The target is Ribonuclease H.

Target sequence: MSKKEVIIYTDGACSGNPGAGGWAAIILFQDYRKDIYGREENTTNNKMELTAVINGLKALKFSCNINLYTDSLYIKHGITEWINKWKVNGWKTSNKKSVKNMELWKELDNVASQHEIDWKWVKAHSGNKYNEEADSLARKAIIDA

Starting minibinder: MSEEERKLVKIDASWKNDDGSITRILVTSNIPKSDKEVDEMFKNFKDEIKEQYKKDDATLEIIEE

Predicted structure:
Amino acid sequence: MSKKEVIIYTDGACSGNPGAGGWAAIILFQDYRKDIYGREENTTNNKMELTAVINGLKALKFSCNINLYTDSLYIKHGITEWINKWKVNGWKTSNKKSVKNMELWKELDNVASQHEIDWKWVKAHSGNKYNEEADSLARKAIIDA
Amino acid sequence: MSEEERKLVKIDASWKNDDGSITRILVTSNIPKSDKEVDEMFKNFKDEIKEQYKKDDATLEIIEE
Repeated sequence: MSKKEVIIYTDGACSGNPGAGGWAAIILFQDYRKDIYGREENTTNNKMELTAVINGLKALKFSCNINLYTDSLYIKHGITEWINKWKVNGWKTSNKKSVKNMELWKELDNVASQHEIDWKWVKAHSGNKYNEEADSLARKAIIDA
Repeated sequence: MSEEERKLVKIDASWKNDDGSITRILVTSNIPKSDKEVDEMFKNFKDEIKEQYKKDDATLEIIEE
């Protein structure tokens, strides 16, 4: 009955639009910390922000109560404004085209539905240690390739 | 009775995915662990990579502090 309590910090970075990109998730649980991060070629910042959240959530083996921190306005607007409308309208824009990054948004919705997520929208460069570390890991992933 | 020496430990894993992208995972214990606990952490992490990420040949390294 009681779910595990987890804290996740995510960030994405990209050297262009498109360009080499990096993503990172820092997962804190009890006395353990798991940093998961990676590099993709020919991607965008928005795709990396989505990938970070998806991979952070996919790293959990069980349904959890999650405090998820991100400074991404793209994620914030998607979660709080866009996704519920997209799910009702078949993932289409007003011009009846598929929404941008539809497959990543669908995947995020699917993995997020497995958990109880309290989204924590943080201000970029506000001095939060783990938010800064997630940013550094995402940018490091671009360089260390 | 053995008083096991305890240490802070990191386990680092990385692999290249089929699409050419790279994934890396670093697991850190925030409290010191015994040798037995470190062995268990390593085994569980190796099993996780094999089962969840489908990588039998990921590069793994234990980093002691």

All the structures and changes in binding described here come from computation, not from measurement.

## Proline at 22

With proline in place of the binder's Ile22, predicted binding is about the same. This position, on the binder's second strand, forms a backbone hydrogen bond with the target's Arg39. Proline keeps it and also rests against Arg39 and Ala145, but the added contact brings no clear benefit, and Ile22 stays.

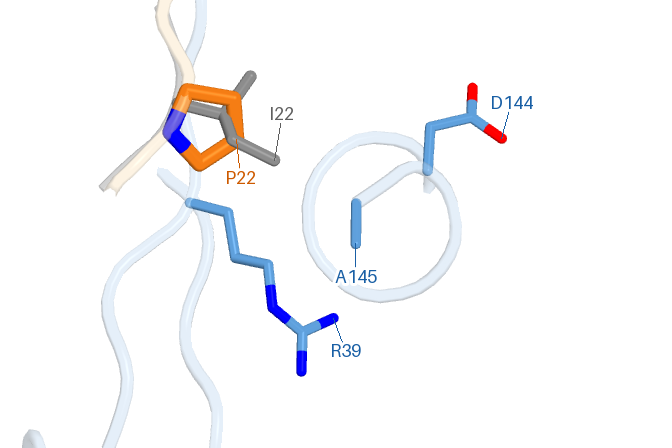
Proline in place of Ile22 near the target's Arg39, Asp144 and Ala145, with the old side chain gray, the new one orange and target residues blue. Here and below, any dashes link polar atoms that lie close in one sampled model; some don't hold up in repeat predictions, and the text doesn't count them.

## Glutamate at 24

Glutamate in place of Arg24, on the same strand, lowers predicted affinity. Both residues hydrogen-bond to the target's Tyr37 and lie against it. However, the binder's Asp19 now sits close to the target's Glu40, so the cost may come from repulsion between negative charges. Arg24 is retained.

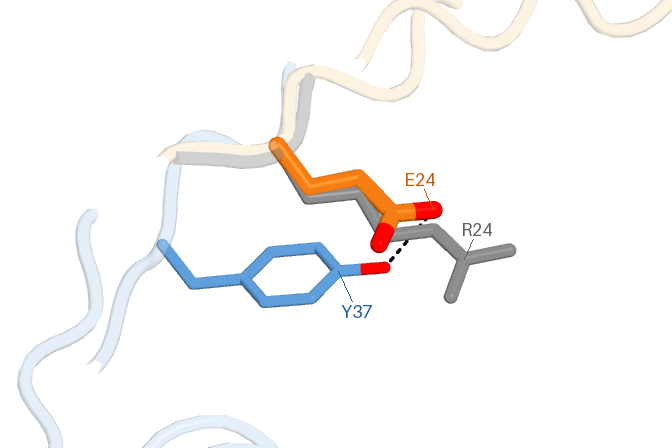
Glutamate in place of Arg24, beside the target's Tyr37.

## Methionine at 22

Putting methionine in place of Ile22 leaves computed binding essentially unchanged, and the swap is set aside. The backbone bond to the target's Arg39 persists, suggesting that the main chain matters more here than the side chain.

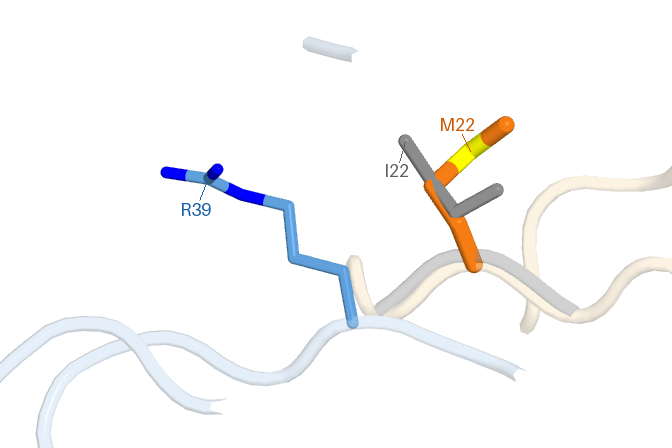
Methionine in place of Ile22, beside the target's Arg39.

## Positions 26, 29, 33 and 53

This variant has phenylalanine in place of both Leu26 and Ser29, methionine in place of Lys33 and valine in place of Tyr53. It ranks far worse and is dropped.

The complex cannot be modelled reliably, so only the old contacts offer clues. Leu26 pairs through its backbone with the target's Asp35, Ser29 touches Tyr32, and Tyr53 leans on Ile36. Lys33, in a loop, forms a salt bridge with the target's Asp31 and a hydrogen bond with Tyr32, which methionine's side chain cannot reproduce. No single swap can be blamed.

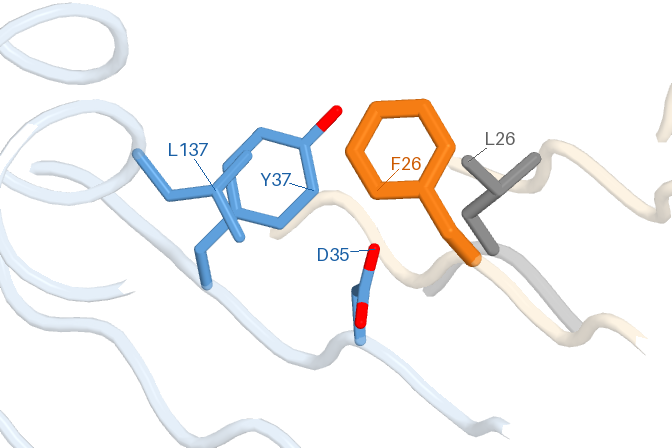
Phenylalanine in place of Leu26, laid onto the earlier pose with the target's Asp35, Tyr37 and Leu137.

## Positions 22, 23, 27 and 31

Histidine in place of Ile22, glutamate in place of Thr23, alanine in place of Val27 and valine in place of Ile31 make predicted binding much weaker. None is kept.

Positions 22, 23 and 31 hold on to their target partners, Arg39, Trp23 and Asp31. But where Val27 sat against the target's Lys34, the smaller alanine only grazes it and Arg33. The binder also loses Ser29's contact and Lys33's hydrogen bond with the target's Tyr32, and Glu48's contact with Lys61. These losses plausibly outweigh a new salt bridge from Arg24 to the target's Asp144.

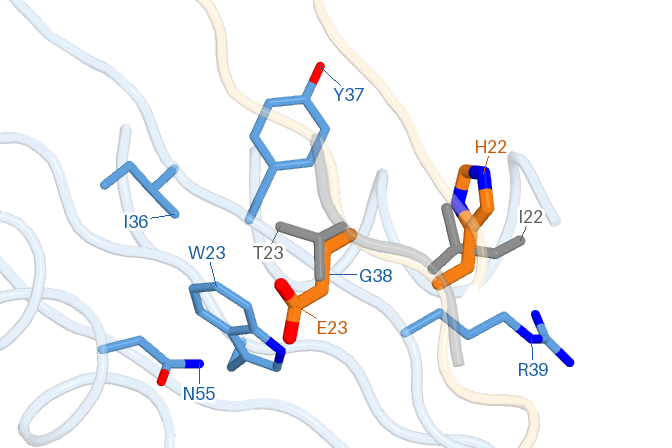
Glutamate in place of Thr23 and histidine in place of Ile22, with the target's Trp23, Ile36, Tyr37, Gly38, Arg39 and Asn55.

## Tyrosine at 26

The predicted effect of tyrosine in place of Leu26 is negative, so leucine stays. The backbone bond to the target's Asp35 survives, the new ring meets Tyr37, and the binder's Ser29 gains hydrogen bonds to the target's Asp31. These gains leave the decline unexplained.

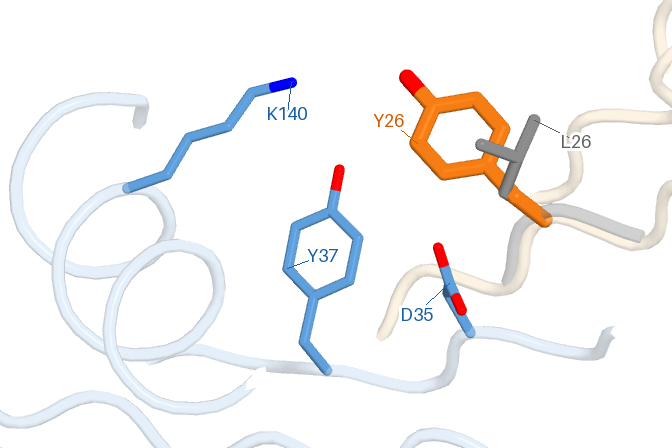
Tyrosine in place of Leu26, near the target's Asp35, Tyr37 and Lys140.

## Serine at 28

With serine in place of Thr28, computed binding goes up, making this the best design so far. Either residue forms a backbone bond with the target's Arg33, but neighbouring Ser29 now hydrogen-bonds to the target's Asp31, including its backbone. Losing threonine's methyl group may let the end of the strand settle more comfortably. The same Ser29 bonds appeared with Tyr26, though, so they do not guarantee a gain.

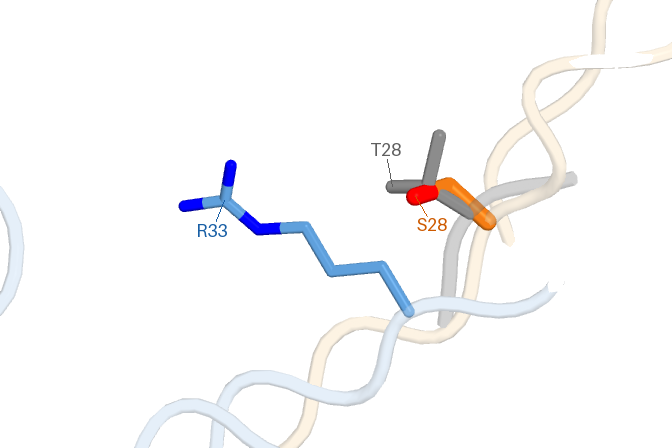
Serine in place of Thr28, beside the target's Arg33.

## Alanine at 53

Alanine in place of Tyr53 sends predicted affinity sharply down. From the binder's first helix, tyrosine reaches the target's Ile36, whereas alanine makes no lasting contact and the binder adopts a different pose. The large ring probably helps hold the binder in position, and it stays.

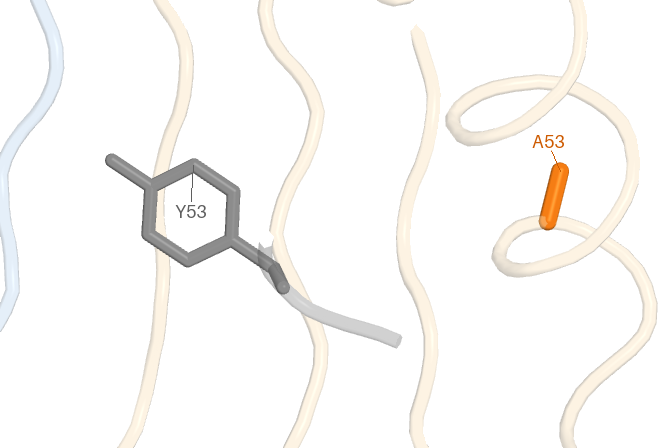
Alanine in place of Tyr53, with the old binder laid onto the new pose.

## Arginine at 52

A variant with arginine in place of Gln52 ranks about level with the best design so far. Glutamine, also on the first helix, hydrogen-bonds to the backbone of the target's Lys58. The longer arginine bonds to the target's Leu60 backbone instead and lies against Lys61. It looks like an even trade, and Gln52 remains.

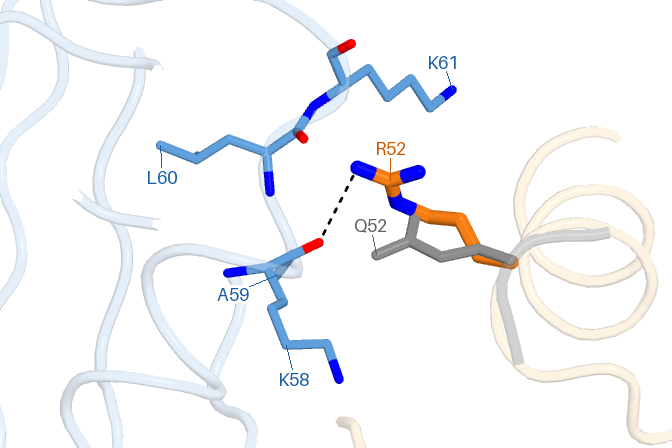
Arginine in place of Gln52, near the target's Lys58, Ala59, Leu60 and Lys61.

## Positions 28, 29, 30 and 48

Glutamate in place of both Ser28 and Asn30, alanine in place of Ser29 and aspartate in place of Glu48 have a strongly negative predicted effect. All are discarded.

No dependable binding arrangement emerges, so the reasons are conjecture. Alanine lacks the hydroxyl that Ser29 offers the target's Asp31. Asn30 pairs with that same aspartate, which could repel a glutamate. Asp48 may be too short to keep Glu48's salt bridge to the target's Lys34.

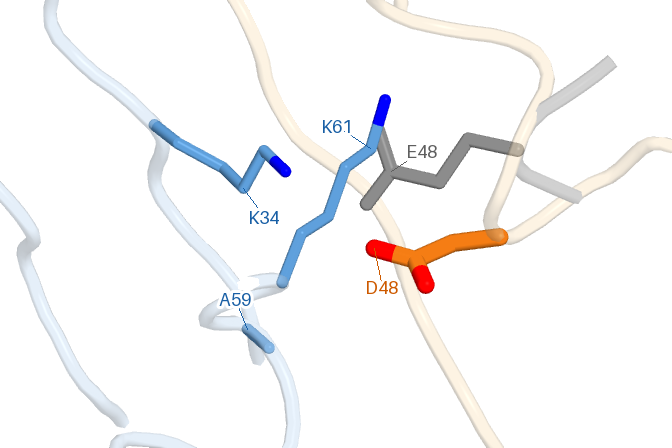
Aspartate in place of Glu48, laid onto the earlier pose with the target's Lys34, Ala59 and Lys61.

## Positions 48 and 52

With arginine in place of Glu48 and methionine in place of Gln52, predicted binding is weaker, and neither swap is adopted. Arginine still touches the target's Lys61 but cannot form a salt bridge with the positive Lys34. Methionine loses the hydrogen bond to the target's Lys58 and merely brushes it. The binder's Tyr53 also leaves the target's Ile36, suggesting that the helix as a whole is less well seated.

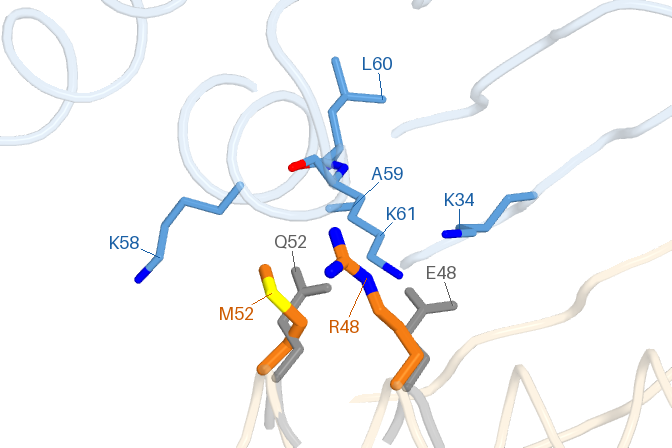
Arginine in place of Glu48 and methionine in place of Gln52, with the target's Lys34, Lys58, Ala59, Leu60 and Lys61.

## Glutamate at 18

Glutamate in place of Asp18 makes no real difference to predicted affinity and is not carried forward. Neither residue at this loop position engages the target consistently, and the charge is unchanged.

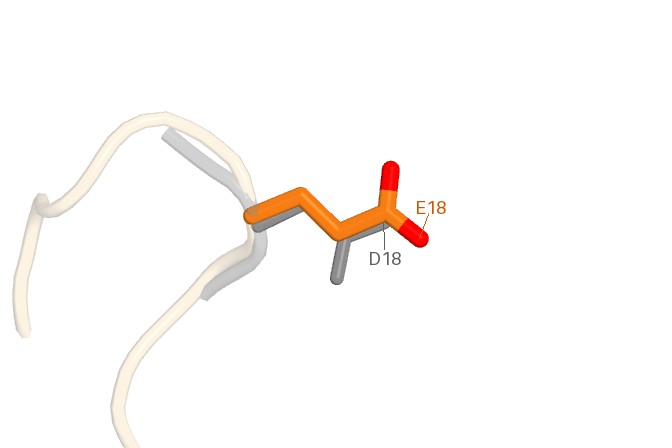
Glutamate in place of Asp18 on the binder.

## Lysine at 48

Computed binding goes down with lysine in place of Glu48. The salt bridge to the target's Lys34 and the contact with Lys61 both disappear. Together with the Arg48 variant, this suggests that a positive charge is poorly suited to a spot near these lysines. Glu48 stays.

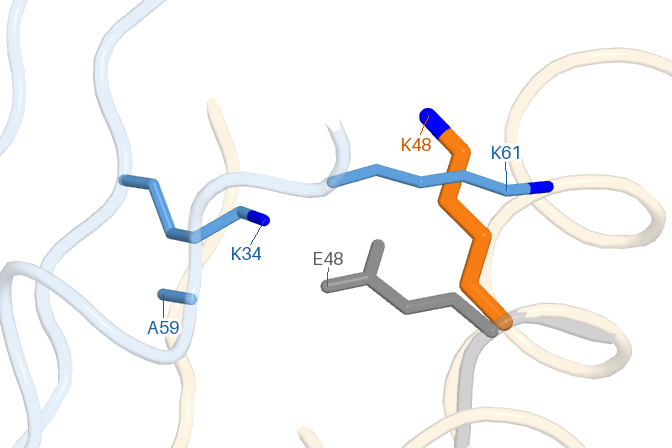
Lysine in place of Glu48, near the target's Lys34, Ala59 and Lys61.

## Positions 22, 25, 27 and 52

Here the binder has phenylalanine in place of both Ile22 and Ile25, isoleucine in place of Val27 and serine in place of Gln52. It ranks worse and is left behind.

The strand appears to slide along the target. Position 22 pairs with the target's Tyr37 instead of Arg39, position 25 moves from Lys34 and Ile36 to Tyr32 and Lys34, and position 27 moves from Lys34 to Asp31 and Tyr32. On the helix, Ser52 lacks the bond to the target's Lys58, and Tyr53 loses Ile36. The bulkier strand residues may fit the original alignment poorly, though their effects cannot be separated.

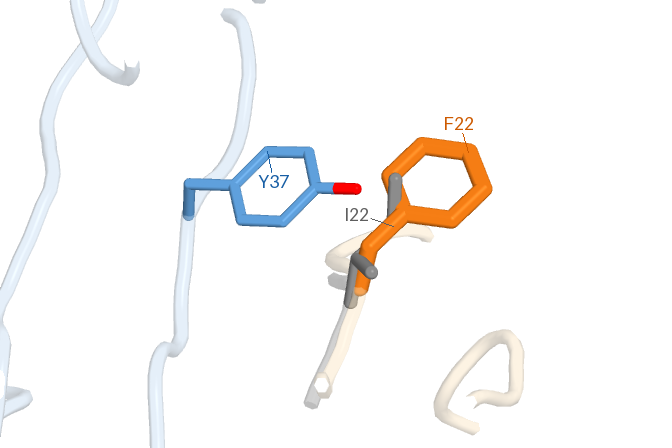
Phenylalanine in place of Ile22 beside the target's Tyr37, with the old binder laid onto the new pose.

## Positions 22, 26, 35 and 60

The binder takes aspartate in place of Ile22, isoleucine in place of Leu26, leucine in place of Asp35 and isoleucine in place of Leu60. Predicted affinity is higher, and all four swaps enter the best design so far.

Asp22 keeps the backbone bond to the target's Arg39, while giving up a contact that Ile22 had by now made with Ala145. Ile26 still pairs with the target's Asp35 and adds contact with Tyr37. Tyr26 touched that residue too without benefit, so isoleucine's preference for strands may matter more. The binder's positions 35 and 60, in the first helix and third strand, make no regular target contact. Which swap helps is unresolved.

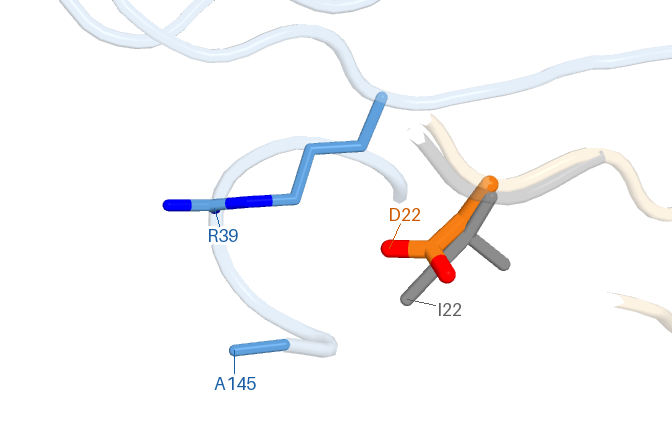
Aspartate in place of Ile22, near the target's Arg39 and Ala145.

## Positions 22, 25, 29 and 48

Threonine in place of Asp22, lysine in place of Ile25, and tyrosine in place of both Ser29 and Glu48 make computed binding drop steeply. None is retained.

The model finds no convincing placement for this variant. Lys25 would put a positive charge where isoleucine nestles against the target's Lys34 and Ile36. The tyrosines would remove the acid that pairs with Lys34 and the small serine that bonds to Asp31. Any of these could contribute.

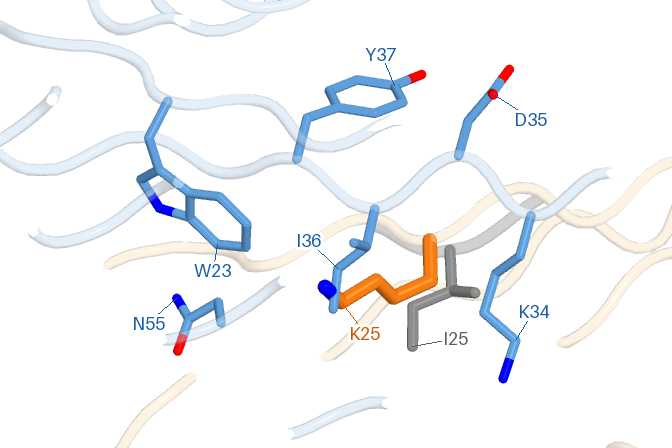
Lysine in place of Ile25, laid onto the earlier pose with the target's Trp23, Lys34, Asp35, Ile36, Tyr37 and Asn55.

## Positions 34 and 45

With proline in place of Ser34 and leucine in place of Phe45, predicted binding is stronger, and both swaps are kept. Neither position holds a contact with the target before or after, but the binder's Thr23 now touches the target's Ile36. The effect is probably indirect: proline may stiffen its loop, or leucine may adjust how the first helix sits.

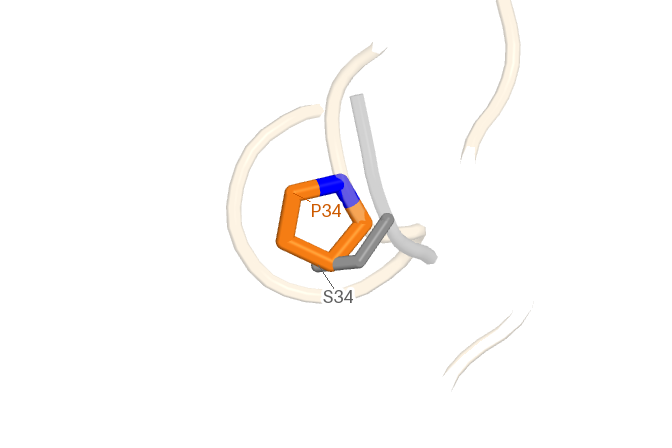
Proline in place of Ser34 on the binder.

## What the target wants

That last variant is the best overall. It ranks far better than the start, with a confidently predicted interface, and carries Asp22, Ile26, Ser28, Pro34, Leu35, Leu45 and Ile60.

Final sequence: MSEEERKLVKIDASWKNDDGSDTRIIVSSNIPKPLKEVDEMFKNLKDEIKEQYKKDDATIEIIEE

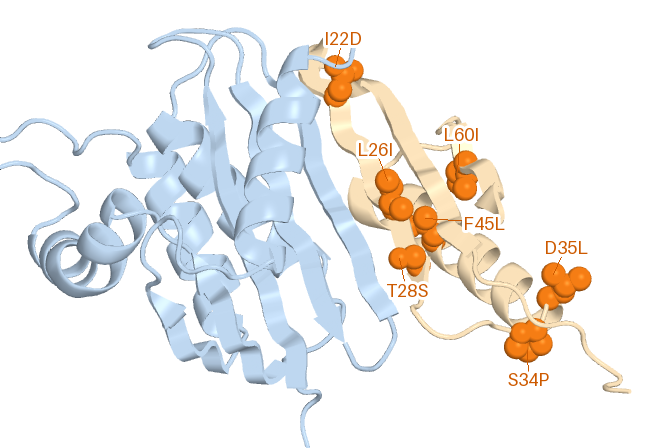
The final complex, with the target pale blue, the binder pale orange and the side chains that differ from the start as orange spheres.

The predictions favor a binder strand that pairs with the target's own. Backbone bonds join binder positions 22, 24, 26, 28 and 30 to the target's Arg39, Tyr37, Asp35, Arg33 and Asp31. Position 22 tolerates varied side chains, while arginine is preferred to glutamate at 24 and serine to threonine at 28. Isoleucine at 26 belongs to the best combination, whereas tyrosine there fares poorly.

Between those bonds, the best design places compact, branched side chains: Thr23 against the target's Trp23 and Ile36, Ile25 against Lys34 and Ile36, and Val27 against Lys34. Polar Ser29 and positive Lys33 engage the target's Asp31 and Tyr32, although these positions were changed only alongside others.

On the helix, the predictions favor an acid at 48 for the target's Lys34, a hydrogen-bond donor at 52 for the backbone around Lys58, and a large ring at 53 for Ile36. They argue against a positive charge at 48, trimming Tyr53 to alanine, and combinations that shift the strand out of alignment.